# Substitutions in an antibody Fv against HPr

The target is the phosphocarrier protein HPr of the phosphotransferase system.

Target sequence (residues unprefixed): MVEQMVTIKNRAGIHARPAALLVQTASKFKSKIYIEKESDRINGKSIMGIITLGAGYDTNLKLIADGEDEQDALQALVHLFDSKFEED

Starting Fv (heavy chain H: and light chain L:, each numbered sequentially): VH: EVKLVESGEGLVKPGGSLKLSCAASGFTFSEYLMSWVRQTPEKRLDWVAYIVVNSGLKYYADTVKGRFTISRDNARNTLYLQMSSLKSEDTAMYYCTRVEVDVEGWYFDVWGTGTTVTVSS VL: DIVMTQSQKFMSTSVGDRVSVTCKASQNIYGFLAWYQQKSGQSPKVVIYSASSRYSGVPDRFTGSGSGTDFTLTISNVQSEDLAEYFCHQYYSKLFTFGGGTKLEIK

Backbone model:
Amino acid sequence: MVEQMVTIKNRAGIHARPAALLVQTASKFKSKIYIEKESDRINGKSIMGIITLGAGYDTNLKLIADGEDEQDALQALVHLFDSKFEED
Amino acid sequence: EVKLVESGEGLVKPGGSLKLSCAASGFTFSEYLMSWVRQTPEKRLDWVAYIVVNSGLKYYADTVKGRFTISRDNARNTLYLQMSSLKSEDTAMYYCTRVEVDVEGWYFDVWGTGTTVTVSS
Amino acid sequence: DIVMTQSQKFMSTSVGDRVSVTCKASQNIYGFLAWYQQKSGQSPKVVIYSASSRYSGVPDRFTGSGSGTDFTLTISNVQSEDLAEYFCHQYYSKLFTFGGGTKLEIK
Repeated sequence: MVEQMVTIKNRAGIHARPAALLVQTASKFKSKIYIEKESDRINGKSIMGIITLGAGYDTNLKLIADGEDEQDALQALVHLFDSKFEED
Repeated sequence: EVKLVESGEGLVKPGGSLKLSCAASGFTFSEYLMSWVRQTPEKRLDWVAYIVVNSGLKYYADTVKGRFTISRDNARNTLYLQMSSLKSEDTAMYYCTRVEVDVEGWYFDVWGTGTTVTVSS
Repeated sequence: DIVMTQSQKFMSTSVGDRVSVTCKASQNIYGFLAWYQQKSGQSPKVVIYSASSRYSGVPDRFTGSGSGTDFTLTISNVQSEDLAEYFCHQYYSKLFTFGGGTKLEIK
């Protein structure tokens, strides 16, 4: 199991497109994926979970990956946040 | 049969208040995002608000923010819209809508029959 | 706000024809667009989501296309029951917005 903190850097936060990108990316990996905001943990492969989390600009989240490809999964997800989901 | 039925229609003076209700049946209400969309007399569609499954997050159009409150009672399969400080531009047919959410889209896949709100002196 | 523009308010056509309803977004919304049909006296019904995916039960003659800012709903082999108003809707933003509508009239 690996984990890393990330920050939402796109101005719109987690709306329809970033949520879709997160689910699509997380679903490429066999590892279990979780996203945690404060004490709330949701399934990173669940579009409803991500949307219910409701994370906005400048929010800190913990990414968690647990499985045989956990390092690759974590790096792919971190890249989405670092690249601002290819948004401003 | 999936069904949404709104109630609470009324004629209200400017500055007044009104509460709309929406009874849901035929699906697991607690698993869906729910929304209100209104249609003005000019037939324009305006999204009003939506609420997530656990009531933790609520989003409002700028035109109603601070005046309207969306809420839900999952035990009673009911969606609500509390409206206050009503204006003439709030006159519309109000639809309760179910929001389908997946990686391919967000859209209003079920609409109620609508309930009329008229704000006039 | 993302402004959705349907430049044609009215369109007239004949049964069997092909008609295209256009919708333009004020900024890139990628493919996060839906189309709704509203017949007189009825609530709107979704016909297209994700710009080009048909909702369940929608006839094959309805097709959606476009991405980015320019979107089109095309109805081929128009039928009399297609008499309706058609609205586009963007859900890219948390603040959903609709186009002004295009009323299709069948001769």

Every structure and outcome here is computed, and none comes from a measurement.

## L:Phe32 to Lys

Problem: What happens when lysine replaces this CDR-L1 ring?

Solution: Predicted affinity is far lower than for the starting design, which remains the reference. L:Phe32 rests against Ala16 and Arg17 in a target helix, whereas the mutant cannot be placed reliably. Lysine removes a flat surface and may bring positive charge too near Arg17.

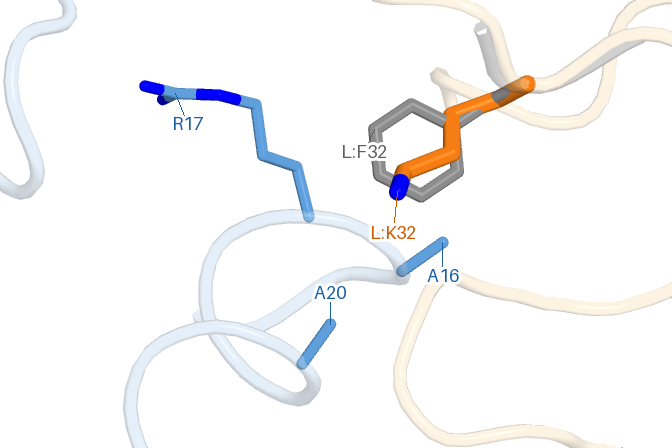
L:Phe32 to Lys is overlaid on the reference pose near Ala16, Arg17 and Ala20, with the old side chain gray, the new orange and target residues blue. Dashes in these pictures mark polar contacts in a single prediction; the text follows the consensus of the predictions, so the two can differ.

## L:Ser93 to Asn

Problem: How does a larger polar residue fare here in CDR-L3?

Solution: It brings a predicted loss. L:Ser93 has no consistent target contact, and the mutant's placement is uncertain, so contacts do not explain the result.

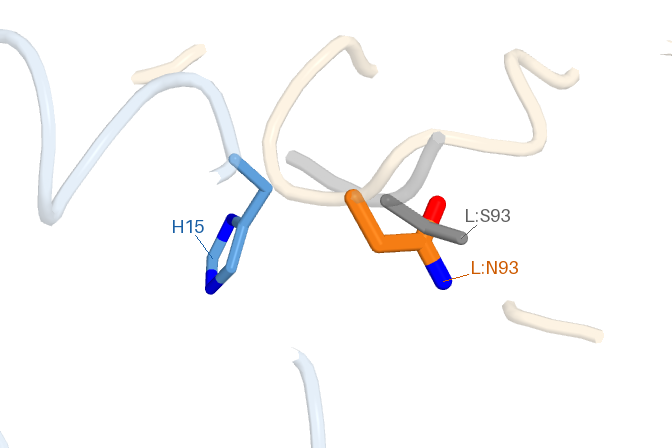
L:Ser93 to Asn is shown with His15.

## L:Tyr30 to Lys and L:Tyr91 to Arg

Problem: What follows when both tyrosines become basic residues?

Solution: Predicted affinity is much lower. In the reference, L:Tyr30 lies against Arg17 and L:Tyr91 grazes Ala16; the mutant has no dependable orientation. Repulsion from Arg17 is plausible, but the pair does not reveal each substitution's share.

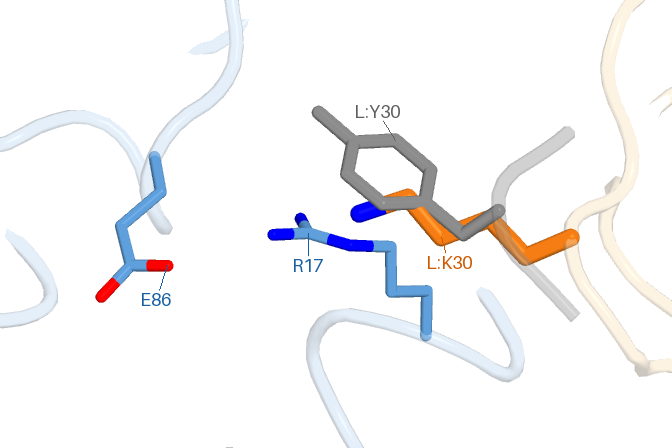
L:Tyr30 to Lys is shown with Arg17 and Glu86.

## H:Val101 to Ile and L:Phe32 to Arg

Problem: How does a bulkier CDR-H3 residue combine with arginine in CDR-L1?

Solution: The predicted loss is large. H:Val101 sits against nonpolar Ile47 and Met48, and L:Phe32 against Ala16 and Arg17, but their replacements' contacts are unresolved. The lysine mutant at L:32 casts suspicion on arginine, although isoleucine could also crowd its site.

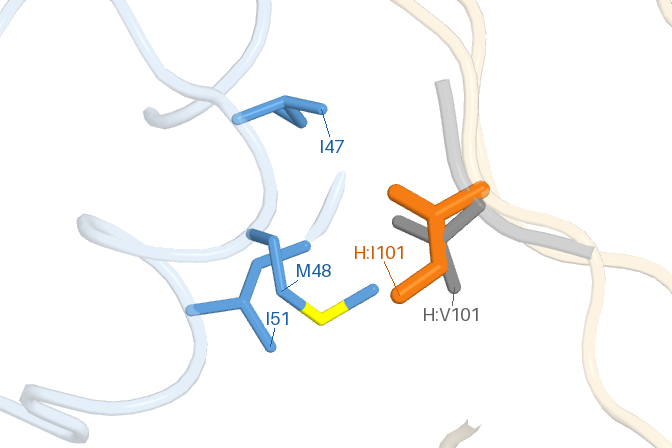
H:Val101 to Ile is overlaid on the reference pose near Ile47, Met48 and Ile51.

## L:Tyr91 to Arg

Problem: What does this CDR-L3 substitution do alone?

Solution: It suffices for a large predicted loss. The tyrosine only brushes Ala16, yet with arginine no convincing complex emerges. The ring may support neighbouring loops, or the site may tolerate charge poorly.

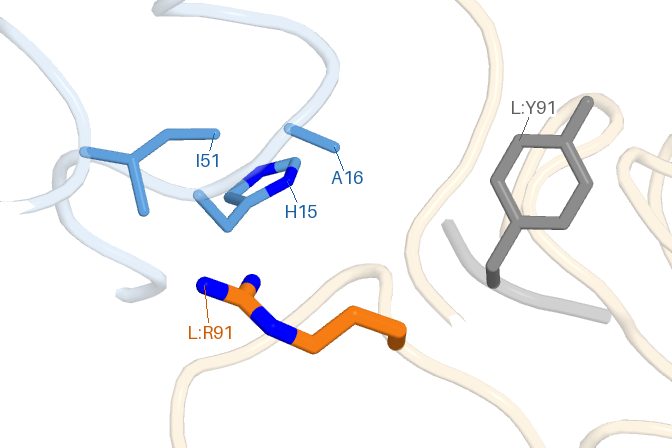
L:Tyr91 to Arg is shown with His15, Ala16 and Ile51.

## H:Asn54 to His and L:Tyr55 to Ala

Problem: What comes of changing CDR-H2 and CDR-L2 together?

Solution: Predicted affinity is higher, and both substitutions enter the reference. H:Asn54 skims Thr52, whereas histidine holds no lasting contact, nor does either residue at L:55. Elsewhere, H:Val52 settles against Ile51 while H:Leu33 eases away from Met48. This shift in nonpolar packing may account for the gain, which cannot be assigned to either substitution alone.

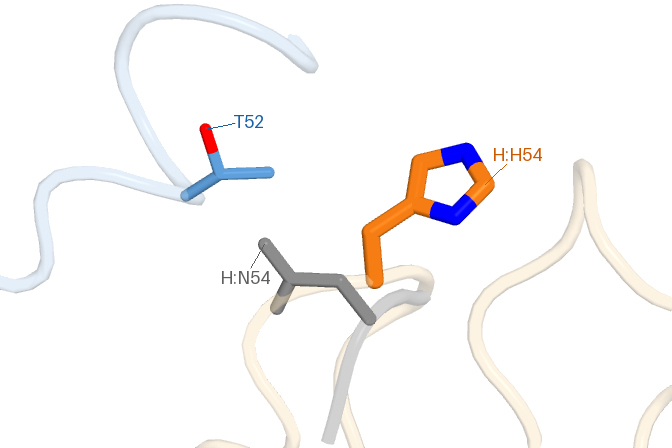
H:Asn54 to His is shown with Thr52.

## L:Phe32 to Ala

Problem: How does the new reference respond when this ring shrinks to a methyl group?

Solution: Predicted affinity is far lower. The ring that covers Ala16 and Arg17 is gone, and the Fv's position becomes uncertain. Since neutral alanine and charged lysine both fare badly, lost aromatic packing is the simplest shared explanation.

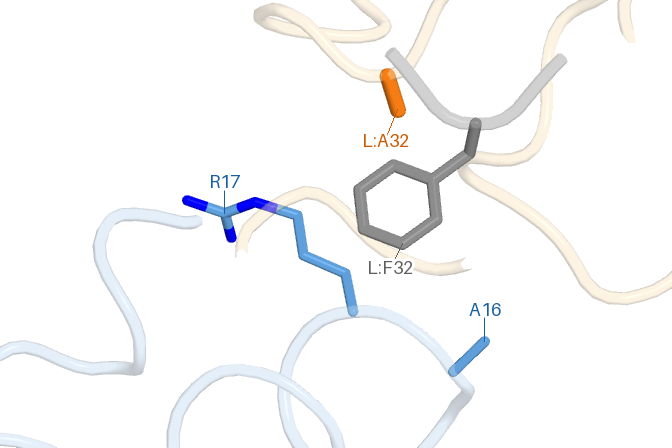
L:Phe32 to Ala is shown with Ala16 and Arg17.

## L:Tyr30 to Ser

Problem: What is the effect of keeping a hydroxyl without the ring?

Solution: A large predicted loss follows. Tyrosine leans on Arg17, while the serine mutant yields no trustworthy arrangement. Aromatic faces pair well with arginine's flat, charged tip, and serine is probably too short to reach it.

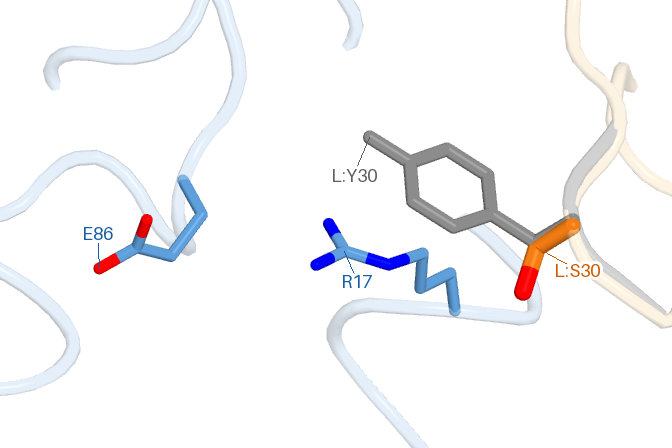
L:Tyr30 to Ser is overlaid on the reference pose near Arg17 and Glu86.

## H:Ser55 to Tyr and H:Asp102 to Tyr

Problem: What happens when CDR-H2 and CDR-H3 each receive a tyrosine?

Solution: The mutant has much lower predicted affinity. H:Ser55 makes glancing contact with Thr52, as H:Asp102 does with Ile47, and the tyrosines cannot be located reliably on the target. Either ring, or both, may be too bulky.

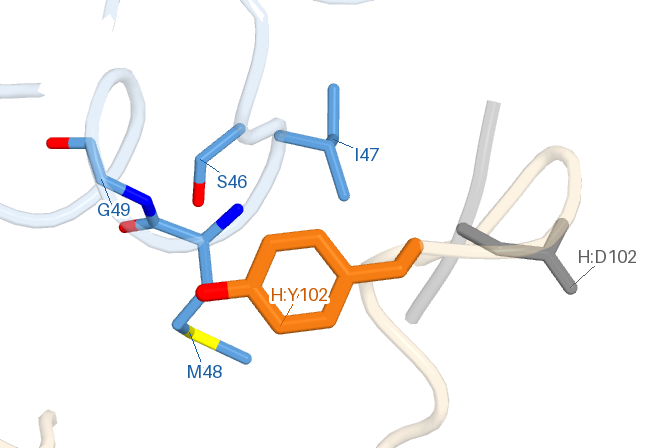
H:Asp102 to Tyr is overlaid on the reference pose near Ser46, Ile47, Met48 and Gly49.

## H:Val103 to Thr

Problem: Does exchanging a methyl group for a hydroxyl matter here in CDR-H3?

Solution: It causes a large predicted loss. Valine nestles against the helical residues Ala20 and Val23; with threonine, the interface is poorly defined. The two side chains have similar shapes, which points to the cost of putting a hydroxyl against a nonpolar surface.

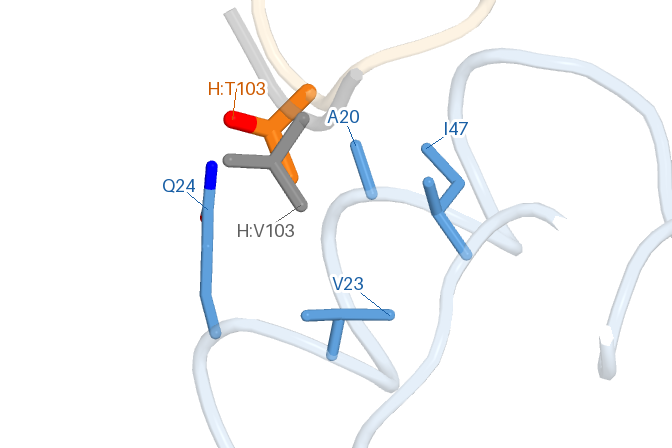
H:Val103 to Thr is shown with Ala20, Val23, Gln24 and Ile47.

## L:Lys94 to Asn

Problem: How does a shorter, neutral residue perform at this CDR-L3 position?

Solution: The result is a predicted gain, and asparagine joins the reference. Both residues lie against His15 in a target loop, and H:Val103 now also meets Gln24. The unchanged local partner offers little explanation, though the Fv may sit a little differently.

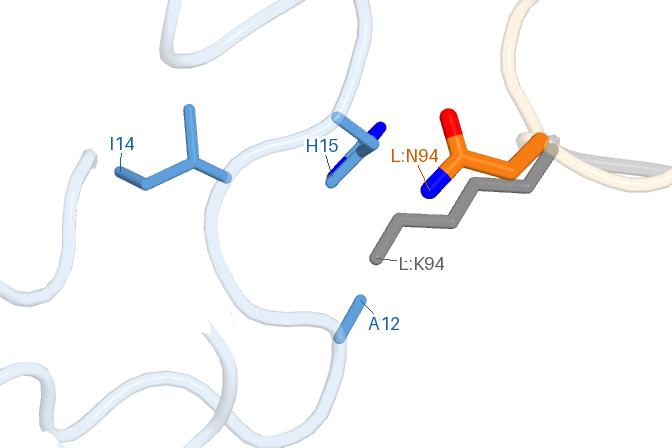
L:Lys94 to Asn is shown with Ala12, Ile14 and His15.

## H:Leu33 to Tyr and L:Tyr30 to Ser

Problem: What if CDR-H1 acquires a ring while CDR-L1 gives one up?

Solution: Predicted affinity is far lower. In the reference, H:Leu33 just reaches Met48 and L:Tyr30 meets Arg17; the mutant's docking is unresolved. Serine at L:30 already gives a large predicted loss alone, so the effect of H:Tyr33 remains unknown, beyond its failure to compensate.

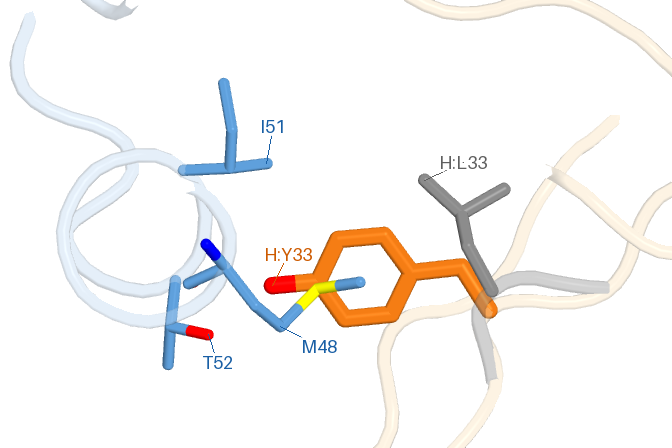
H:Leu33 to Tyr is overlaid on the reference pose near Met48, Ile51 and Thr52.

## H:Asp102 to Thr

Problem: What does a small neutral residue do in place of this CDR-H3 acid?

Solution: Predicted affinity is higher, and threonine is carried into the reference. Both residues only graze Ile47, so contacts alone do not explain the gain. Removing a charge beside this nonpolar residue may make it easier to shed water as the complex forms.

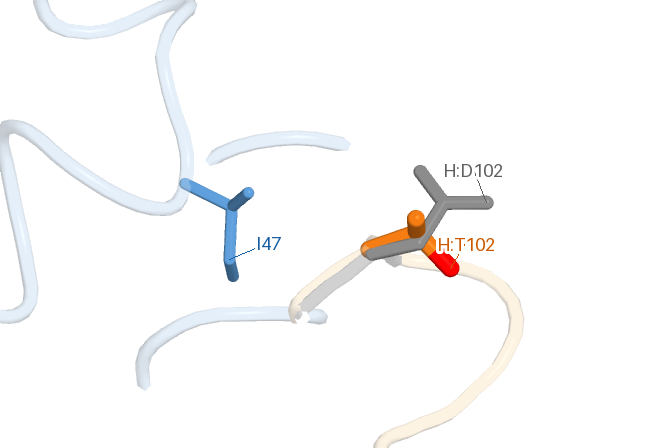
H:Asp102 to Thr is shown with Ile47.

## L:Asn94 to Lys

Problem: With H:Thr102 present, what does restoring lysine do?

Solution: Predicted affinity is essentially unchanged, and the reference keeps asparagine. Lysine preserves the His15 contact, while H:Val103 loses its packing against Ile47. Asparagine's earlier advantage may depend on the surrounding sequence, and positive charge at L:94 appears acceptable.

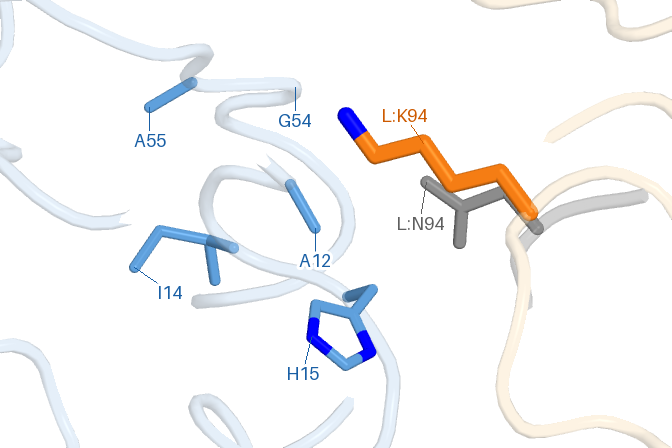
L:Asn94 to Lys is shown with Ala12, Ile14, His15, Gly54 and Ala55.

## H:Val103 to Asp and L:Phe32 to Ser

Problem: How do an acid and a small polar residue fare at these positions?

Solution: Together they produce a large predicted loss. The reference sets H:Val103 against Val23, Gln24 and Ile47, and L:Phe32 against Ala16 and Arg17; the mutant finds no clear placement. Both substitutions remove nonpolar surface at positions that are sensitive individually, so either could be responsible.

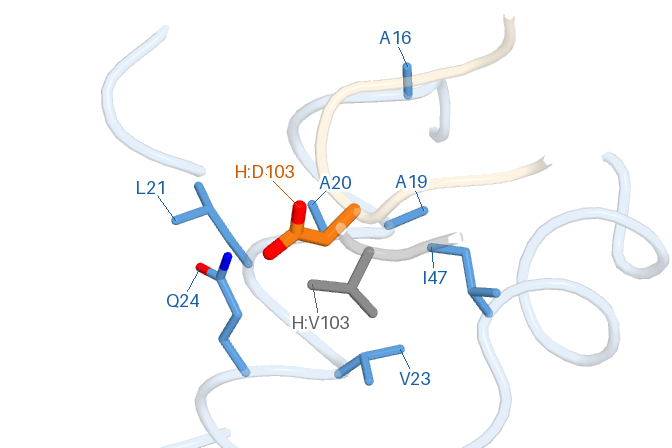
H:Val103 to Asp is overlaid on the reference pose near residues including Ala20, Val23, Gln24 and Ile47.

## L:Asn94 to Asp

Problem: What happens when this amide becomes a similarly sized acid?

Solution: Predicted affinity is much lower, so asparagine stays. It rests on His15, whereas aspartate's contacts cannot be established. Because both asparagine and the longer lysine are accommodated, negative charge is a likelier cause than size.

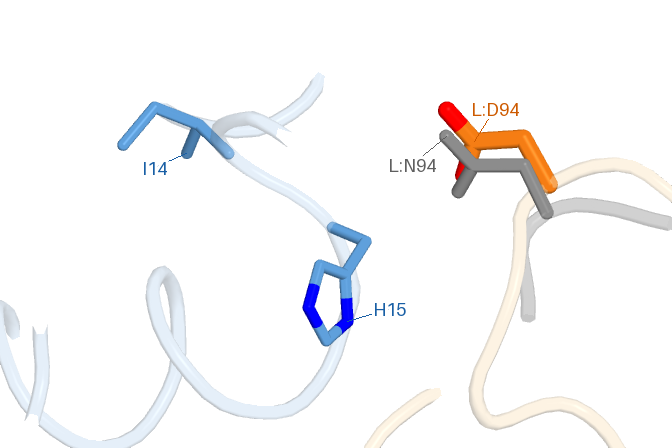
L:Asn94 to Asp is shown with Ile14 and His15.

## The final design

The best design carries H:Asn54 to His, H:Asp102 to Thr, L:Tyr55 to Ala and L:Lys94 to Asn. Its predicted affinity is far higher than the starting design's, and its interface is modelled with confidence.

Final sequence: VH: EVKLVESGEGLVKPGGSLKLSCAASGFTFSEYLMSWVRQTPEKRLDWVAYIVVHSGLKYYADTVKGRFTISRDNARNTLYLQMSSLKSEDTAMYYCTRVEVTVEGWYFDVWGTGTTVTVSS VL: DIVMTQSQKFMSTSVGDRVSVTCKASQNIYGFLAWYQQKSGQSPKVVIYSASSRASGVPDRFTGSGSGTDFTLTISNVQSEDLAEYFCHQYYSNLFTFGGGTKLEIK

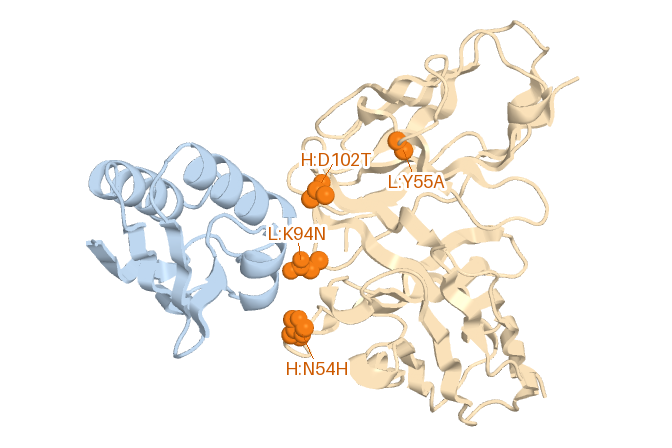
The final complex shows the target in pale blue and the binder in pale orange, with side chains that differ from the start as orange spheres.

## What HPr wants from a binder

Around His15, Ala16 and Arg17, the predictions favor aromatic side chains. L:Tyr30 and L:Phe32 cover Arg17, and the latter also covers Ala16. L:Tyr92, never varied, lies against His15 and Arg17, with a backbone hydrogen bond to His15 and another hydrogen bond to Glu87. Beside His15, L:94 accepts asparagine or lysine.

On the heavy chain, the modelled interface is largely nonpolar. H:Val103 meets Val23, Gln24 and Ile47, H:Val101 meets Ile47 and Met48, and H:Trp106 spans Ala16 and Ile51. CDR-H2 adds H:Val52 on Ile51 and Thr52, H:Val53 on Met48, and H:Leu57 on Gly54. Of these, only H:Val103 is tested alone. At neighbouring H:102, threonine is preferred to aspartate.

The predictions argue against small or basic replacements for the CDR-L1 rings, arginine at L:91, asparagine at L:93, aspartate at L:94 and polarity at H:103. They favor keeping the aromatic and nonpolar core intact while adjusting the residues around it.